Student: The binder, a 74-residue miniprotein, covers a surface made mostly of strands and loops on a Radical SAM domain protein from Dictyoglomus.

The target is: MENRVVYRLAFFKLNLLKYVGANDFLNFLGRALRRANIPVKYSEGYNPRPLISLGFPCPVGVESRREYIDLTLQEDMEEKELIKKLNDQIPNDIRFYEAYKIKKSSLIEDTYGIDYELYIFTHLKDPFLLEFKNLDSLEHRKILARRGNSIKEIKPFDYIKEISYQNLRDNIFLIKLKTIKLENTILRGEEFLELFYIKPVLIKQIREVILNV

The starting binder is: GDDGIETVTFVRNGEEETLTLDLDAEDQDDQVEEILEILFDMEDEDEAQAFINALPDQMKINLIYYSDEFRRQR

In silico complex, binder last:
């Protein structure tokens, strides 16, 4: 009979990280957990690994105000202590700020969607704005999106609940998207930009993970 | 760098160029305007994206928050 407690933790991530993908981030977290003496539970098998779930991990180069991980521990640990011990072992580019117990790890299932702030530059301001004002045309457009090793045709507006934009200056805009998860996939912010005939240059992307609960 | 001076290497219209930035400069407006002039002059959107990607994060922030609204908030 093995004792296990699952914690969900929220964190923010600054866009200075050198992490190249989910595996590198998992290795980083595993080392931090060991240094903090946090009793994480390990998988069974020949190469045991810490039981950490990332859900839809934040890509390198994307800032986030709210990301989640699920950690499975061998025993109870006070939430504030868990946060403090973990934060003491990681660079200040990442900070955990919430933790709570959950019954089982289910981050992909529990994810409702992703909110985005996209800061962009456009070479041709008036044609770019015309595409926005003609939402009927944008709403029907499809793009080719990479999904793992395959290319799939998706309709970005199937993911979008709300969209707005703000001209910050001249040819620089802020686009805000509220998106939903569909069929265990999410829309990436840069995929939305592929809708435009005159593709804007992405300056900065900030996201926030939204859970169902 | 160690003195706030950063060098960015980029390609504009097929030719490699270098831009020197002073992140500690008290007035960032001239550097922001220079970056915008470079962007407007670029004909290839992939080159423009690569140039933006090569900028120090502080310059991306300066470029975005150059607006009057951001300045009022600071």
């Amino acid at each position: 009979m093995e004792n296990r407690v699952v914690y969900r933790l929220a964190f923010f991530k600054l866009n200075l990280l050198k992490y190249v993908g989910a595996n590198d981030f998992l290795n980083f977290l595993g080392r931090a957990l060991r240094r903090a003496n946090i009793p994480v539970k390990y998988s069974e098998g020949y190469n045991p690994r810490p039981l950490i779930s990332l859900g839809f991990p934040c890509p390198v180069g994307v800032e986030s105000r709210r990301e989640y991980i699920d950690l499975t521990l061998q025993e109870d640990m006070e939430e504030k202590e868990l946060i403090k011990k973990l934060n003491d072992q990681i660079p200040n580019d990442i900070r955990f700020y919430e933790a709570y117990k959950i019954k089982k790890s289910s981050l992909i299932e529990d994810t409702y969607g992703i909110d985005y702030e996209l800061y962009i530059f456009t070479h041709l301001k008036d044609p770019f704005l015309l595409e926005f004002k003609n939402l009927d045309s944008l709403e029907h457009r499809k793009i080719l999106a990479r999904r793992g090793n395959s290319i799939k045709e998706i309709k970005p507006f199937d993911y979008i609940k709300e969209i707005s934009y703000q001209n910050l200056r001249d040819n620089i805009f802020l686009i805000k998207l509220k998106t939903i998860k569909l069929e265990n996939t999410i829309l990436r912010g840069e995929e939305f930009l592929e809708l435009f005939y005159i593709k804007p240059v992405l300056i900065k992307q900030i996201r926030e993970v939204i859970l169902n609960v | 760098g160690d003195d706030g001076i950063e060098t960015v290497t980029f390609v504009r219209n097929g030719e490699e160029e270098t831009l020197t930035l002073d992140l500690d400069a008290e007035d960032q407006d001239d550097q922001v305007e220079e970056i915008l002039e470079i962007l407007f002059d670029m004909e290839d959107e992939d080159e423009a994206q690569a140039f933006i990607n090569a900028l120090p994060d502080q310059m991306k922030i300066n470029l975005i928050y150059y607006s009057d609204e951001f300045r009022r908030q600071r």

Tutor: On that surface, binder helix 1 lies against target F121, helix 2 against target V201 and L202, and helix 3 against target Y119, I172 and I203. Every structure here, and every gain, loss or tie, is computed rather than measured.

Student: Is the binder mutation pair L39Q+F40M worth keeping?

Tutor: No, predicted binding declines sharply. Both original residues pack against target F121, and F40 also meets target N171. The variant has no reliable pose. Polar glutamine and flexible methionine may cover that aromatic ring poorly, but their effects can't be separated.

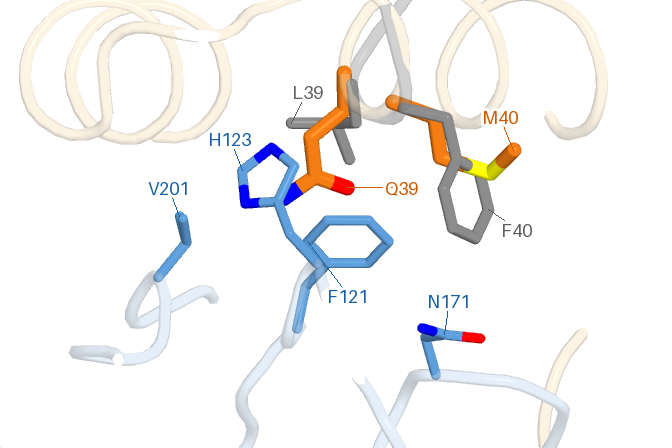
L39Q+F40M laid onto the earlier pose near target F121 and N171, with old side chains gray, new ones orange and target residues blue. Each close-up shows one of several predicted models, with close polar atoms joined by dashes; the discussion ignores those that don't recur across predictions.

Student: Is binding better after E45Y, or not?

Tutor: Better, the prediction says. In helix 2, E45 only grazes target I198 and K199. Tyrosine packs against target K199, P200 and V201 and hydrogen-bonds to the P200 backbone, so it probably helps by combining a broad ring with a polar tip. E45Y joins the baseline, the design each round builds on.

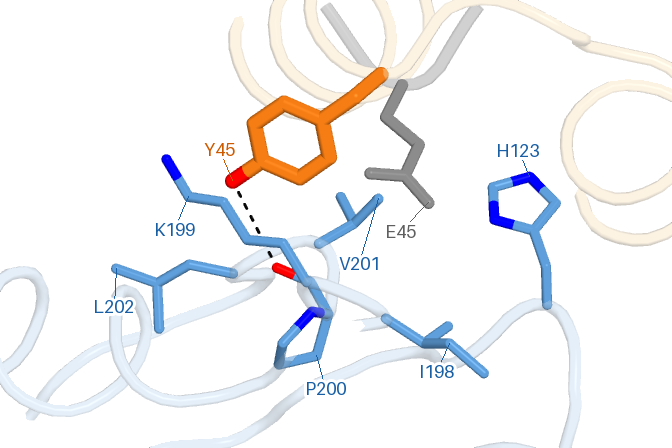
E45Y beside target K199, P200 and V201.

Student: True or false: Y45E+A48I boosts affinity.

Tutor: False; predicted affinity drops steeply. Glutamate gives up the tyrosine's packing and hydrogen bond. I48 reaches target F121 and V201, where alanine had little contact, but binder L36, L39 and Q49 each lose an interaction. The larger residue may crowd the interface, though it isn't tested alone.

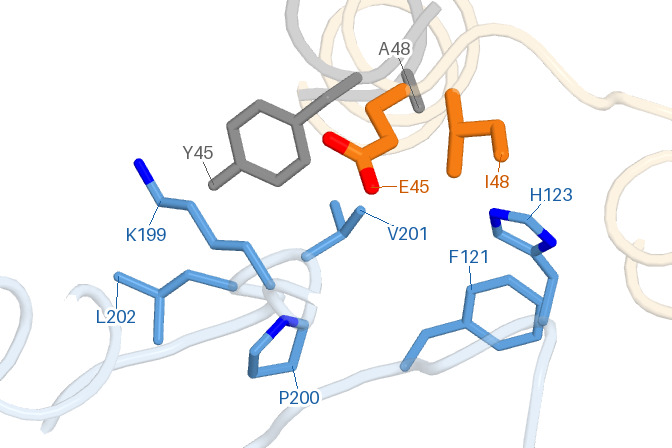
Y45E+A48I near target F121, P200 and V201.

Student: True or false: L39A makes a weaker binder.

Tutor: True, it is predicted to be weaker. Alanine still touches target F121 and keeps the backbone hydrogen bond to target H123, but binder F40 loses target N171. Leucine's bulk may help seat this part of helix 1.

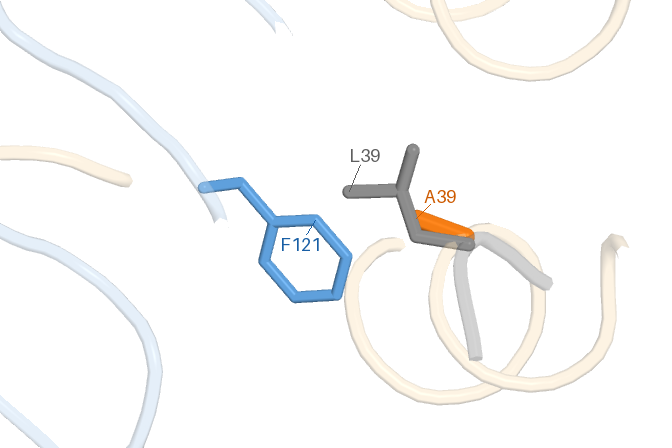
L39A next to target F121.

Student: Does L39Y compromise binding relative to the baseline?

Tutor: Yes, severely, in the model. Leucine rests on target F121, whereas tyrosine yields no trustworthy pose. Taken with alanine, this suggests a pocket that wants a medium-sized nonpolar side chain.

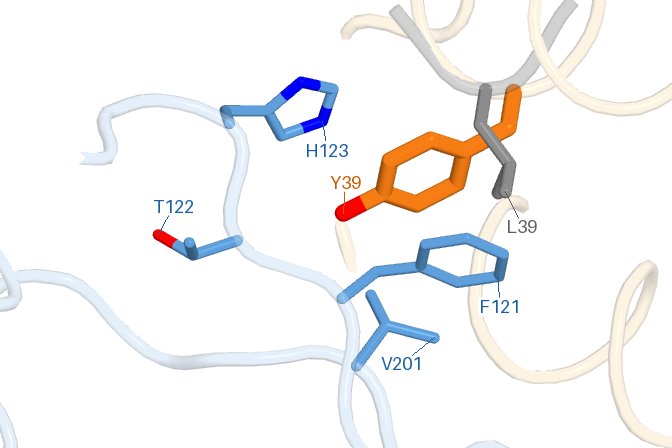
L39Y among target F121, T122, H123 and V201.

Student: Would L39D+Y45V be worth adopting?

Tutor: No, computed binding falls a long way, and the pose becomes uncertain. Aspartate would put charge against target F121, and valine lacks the hydroxyl and reach that tyrosine offers target P200. Either could be responsible.

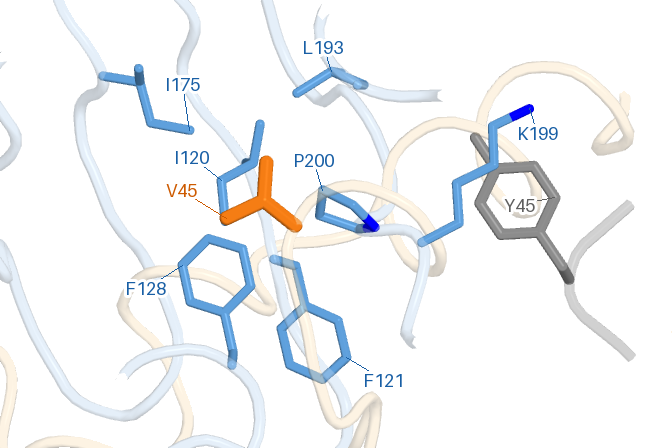
Y45V laid onto the earlier pose, with target F121, K199 and P200.

Student: Does Y66L bind better, or not?

Tutor: Not better; the prediction is about unchanged. In the baseline this loop tyrosine only brushes target R169, as does leucine, so the ring seems to add little. The baseline stays.

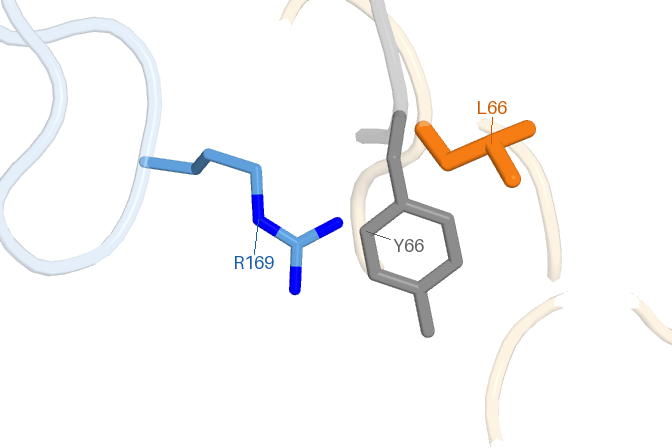
Y66L beside target R169.

Student: True or false: L39K+I52D raises affinity.

Tutor: False; expected affinity is far lower, with no dependable pose. L39 sits on target F121, and I52 on target V201 and I203. Burying charges against these nonpolar residues is probably costly, though neither mutation is isolated.

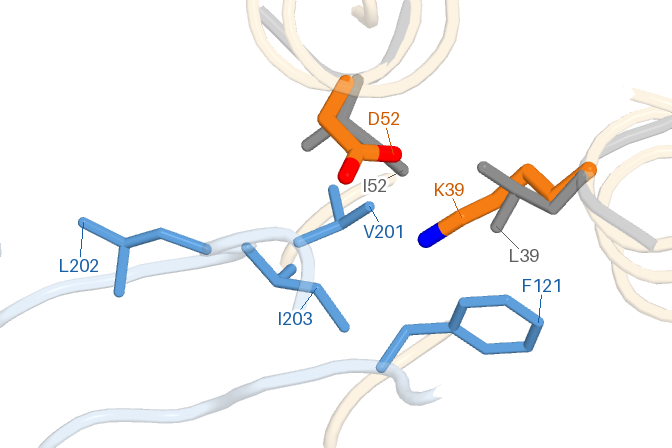
L39K+I52D laid onto the earlier pose near target F121, V201 and I203.

Student: True or false: K60H+I64F weakens binding.

Tutor: True, and the modelled loss is large. H60 keeps the packing on target I203 and removes a like-charge approach to target K18. F64 retains target Y119 and K204 but trades I203 for L168. The ring may fit worse than branched isoleucine, though histidine could share the blame.

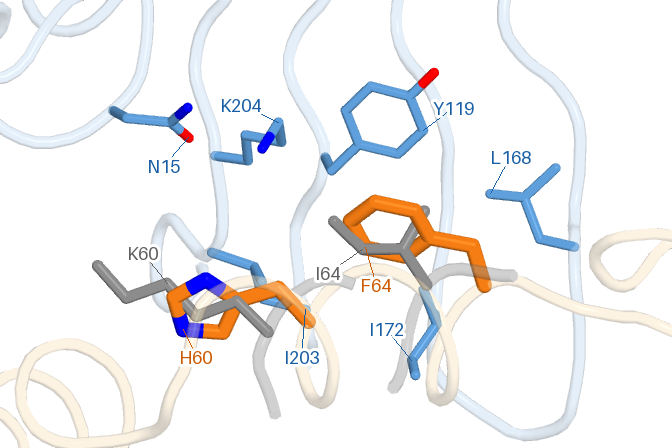
K60H+I64F near target Y119, L168, I203 and K204.

Student: Does L36D+I52S compromise binding?

Tutor: Yes, heavily, by prediction, and no convincing pose emerges. L36 covers target F121, while I52 covers target V201 and I203. Short polar replacements presumably strip nonpolar packing from two helices at once.

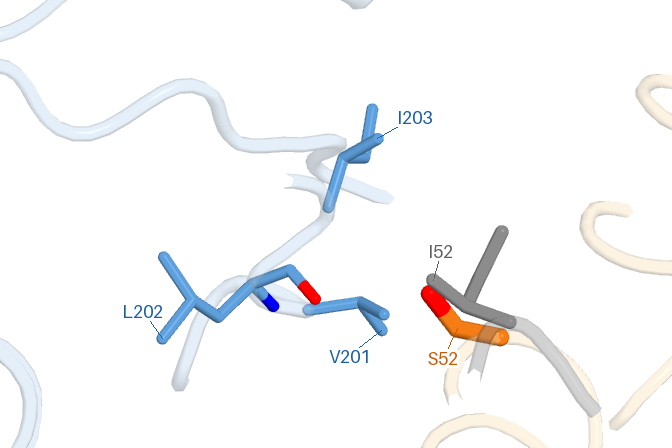
I52S laid onto the earlier pose beside target V201, L202 and I203.

Student: Is Y66W worth keeping?

Tutor: Not especially; predicted binding hardly changes. Tyrosine's faint contact with target R169 goes, and tryptophan finds no lasting partner, again suggesting that this position matters little.

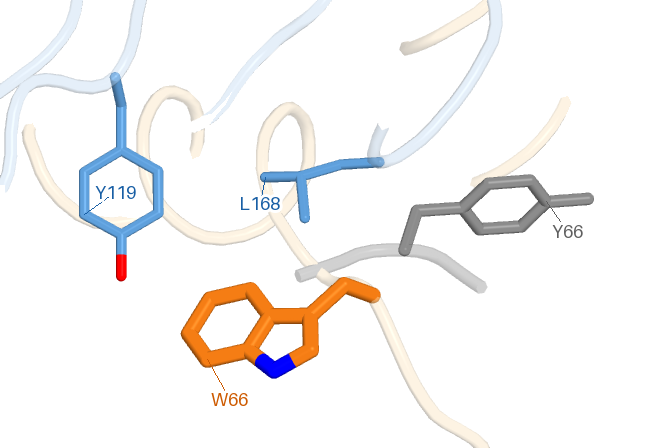
Y66W, with the old binder laid onto the new pose, near target Y119 and L168.

Student: Is binding better with D57E+Y66G?

Tutor: Better, yes, as computed. In helix 3, D57 forms a salt bridge with target K18. The longer glutamate pairs with target K204 instead, despite nearing the like-charged target E63. G66 skims target R169 as tyrosine did. The new bridge is a plausible cause, but glycine might also free the loop. Both mutations enter the baseline.

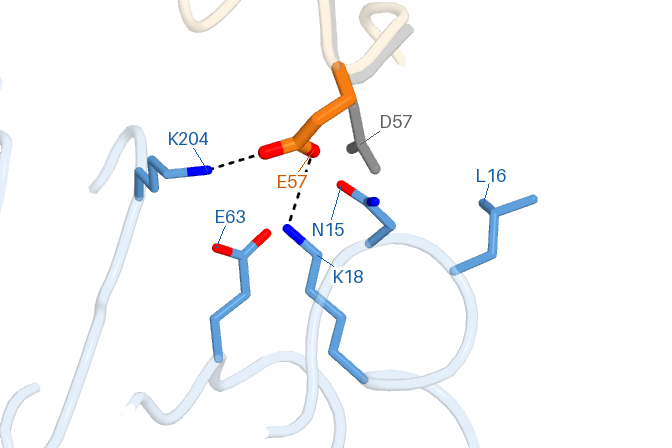
D57E among target K18, E63 and K204.

Student: True or false: M42R boosts affinity.

Tutor: False; modelled affinity plunges. In its loop, M42 makes a backbone hydrogen bond to target H123, while arginine holds no stable contact. The pose shifts, binder L39 loses target F121 and H123, and binder F40 loses target N171. Even a backbone contact may depend on the side chain to position the loop.

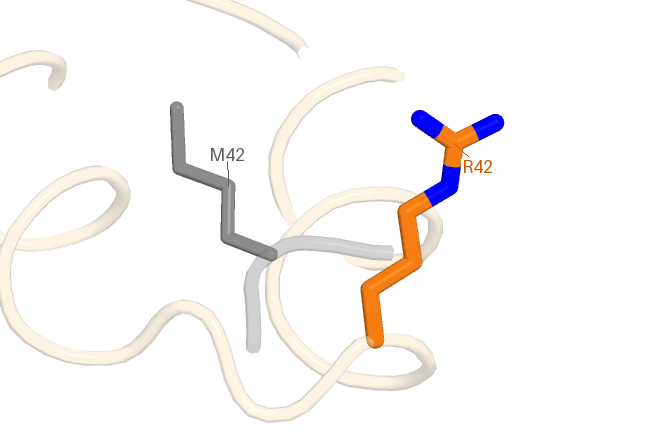
M42R, with the old binder laid onto the new pose and no target residue near enough to draw.

Student: True or false: L36A+K60P gives a weaker binder.

Tutor: True, far weaker in the prediction. A36 no longer holds target F121, and P60 scarcely meets target I203, which lysine packed against. Binder Y45's hydrogen bond and E57's salt bridge also disappear. Proline may distort helix 3, but the shortened side chain at 36 could matter too.

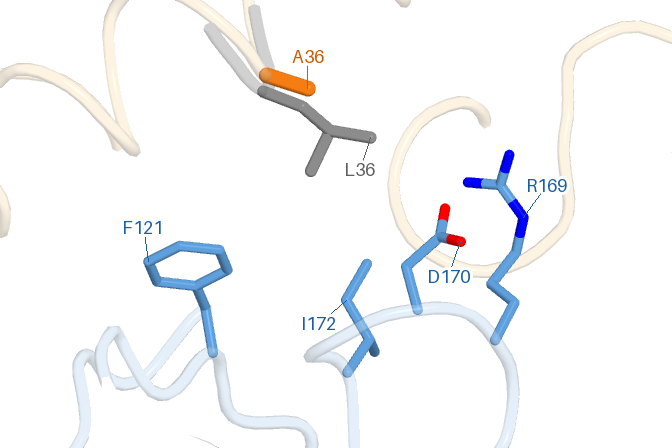
L36A near target F121, R169 and I172.

Student: Does E26P compromise binding?

Tutor: No, it roughly matches the baseline's predicted binding. Neither residue keeps contact with the target, and this loop apparently tolerates proline. It isn't carried forward.

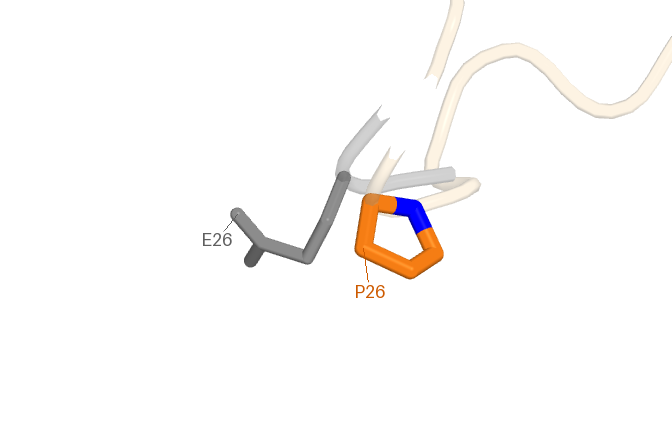
E26P, with no target residue near enough to draw.

Student: Would F40Y+Y65F be worth keeping?

Tutor: Not especially; computed binding stays about level. Y40 keeps the packing on target F121 and N171 and adds a hydrogen bond to N171. F65 still rests on target Y119 but loses tyrosine's hydrogen bond to it. The changes may cancel, or both may be minor. The baseline stands.

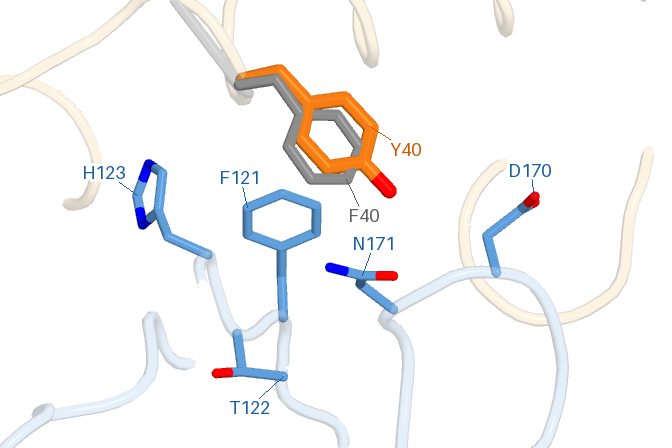
F40Y beside target F121 and N171.

Student: Which design comes out best overall?

Tutor: The one carrying E45Y+D57E+Y66G, which is predicted to bind better than the start, through a confidently modelled interface.

Its sequence is: GDDGIETVTFVRNGEEETLTLDLDAEDQDDQVEEILEILFDMEDYDEAQAFINALPEQMKINLIYGSDEFRRQR

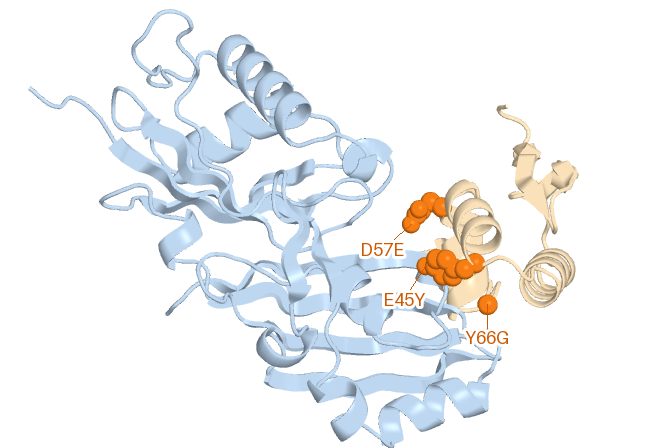
The final complex, target pale blue and binder pale orange, with side chains that differ from the start as orange spheres.

Student: So what does this target want from a binder?

Tutor: The predictions favor nonpolar cover over two patches. Around target F121, that means binder L36, L39 and an aromatic residue at 40, with leucine at 39 beating both alanine and tyrosine. On target V201 and I203, it means binder I52 and I64, although the evidence there comes from paired mutations.

Around those patches, they favor binder M42 beside target H123, Y45 bonding to the target P200 backbone, and possibly E57 reaching target K204. Binder Q49 also bonds to the target L202 backbone, but is never varied. Positions 26 and 66 look tolerant.

They argue against charged or polar replacements on the nonpolar patches, against arginine at 42 and, less certainly, against extra bulk at 48 or 64 and proline within helix 3.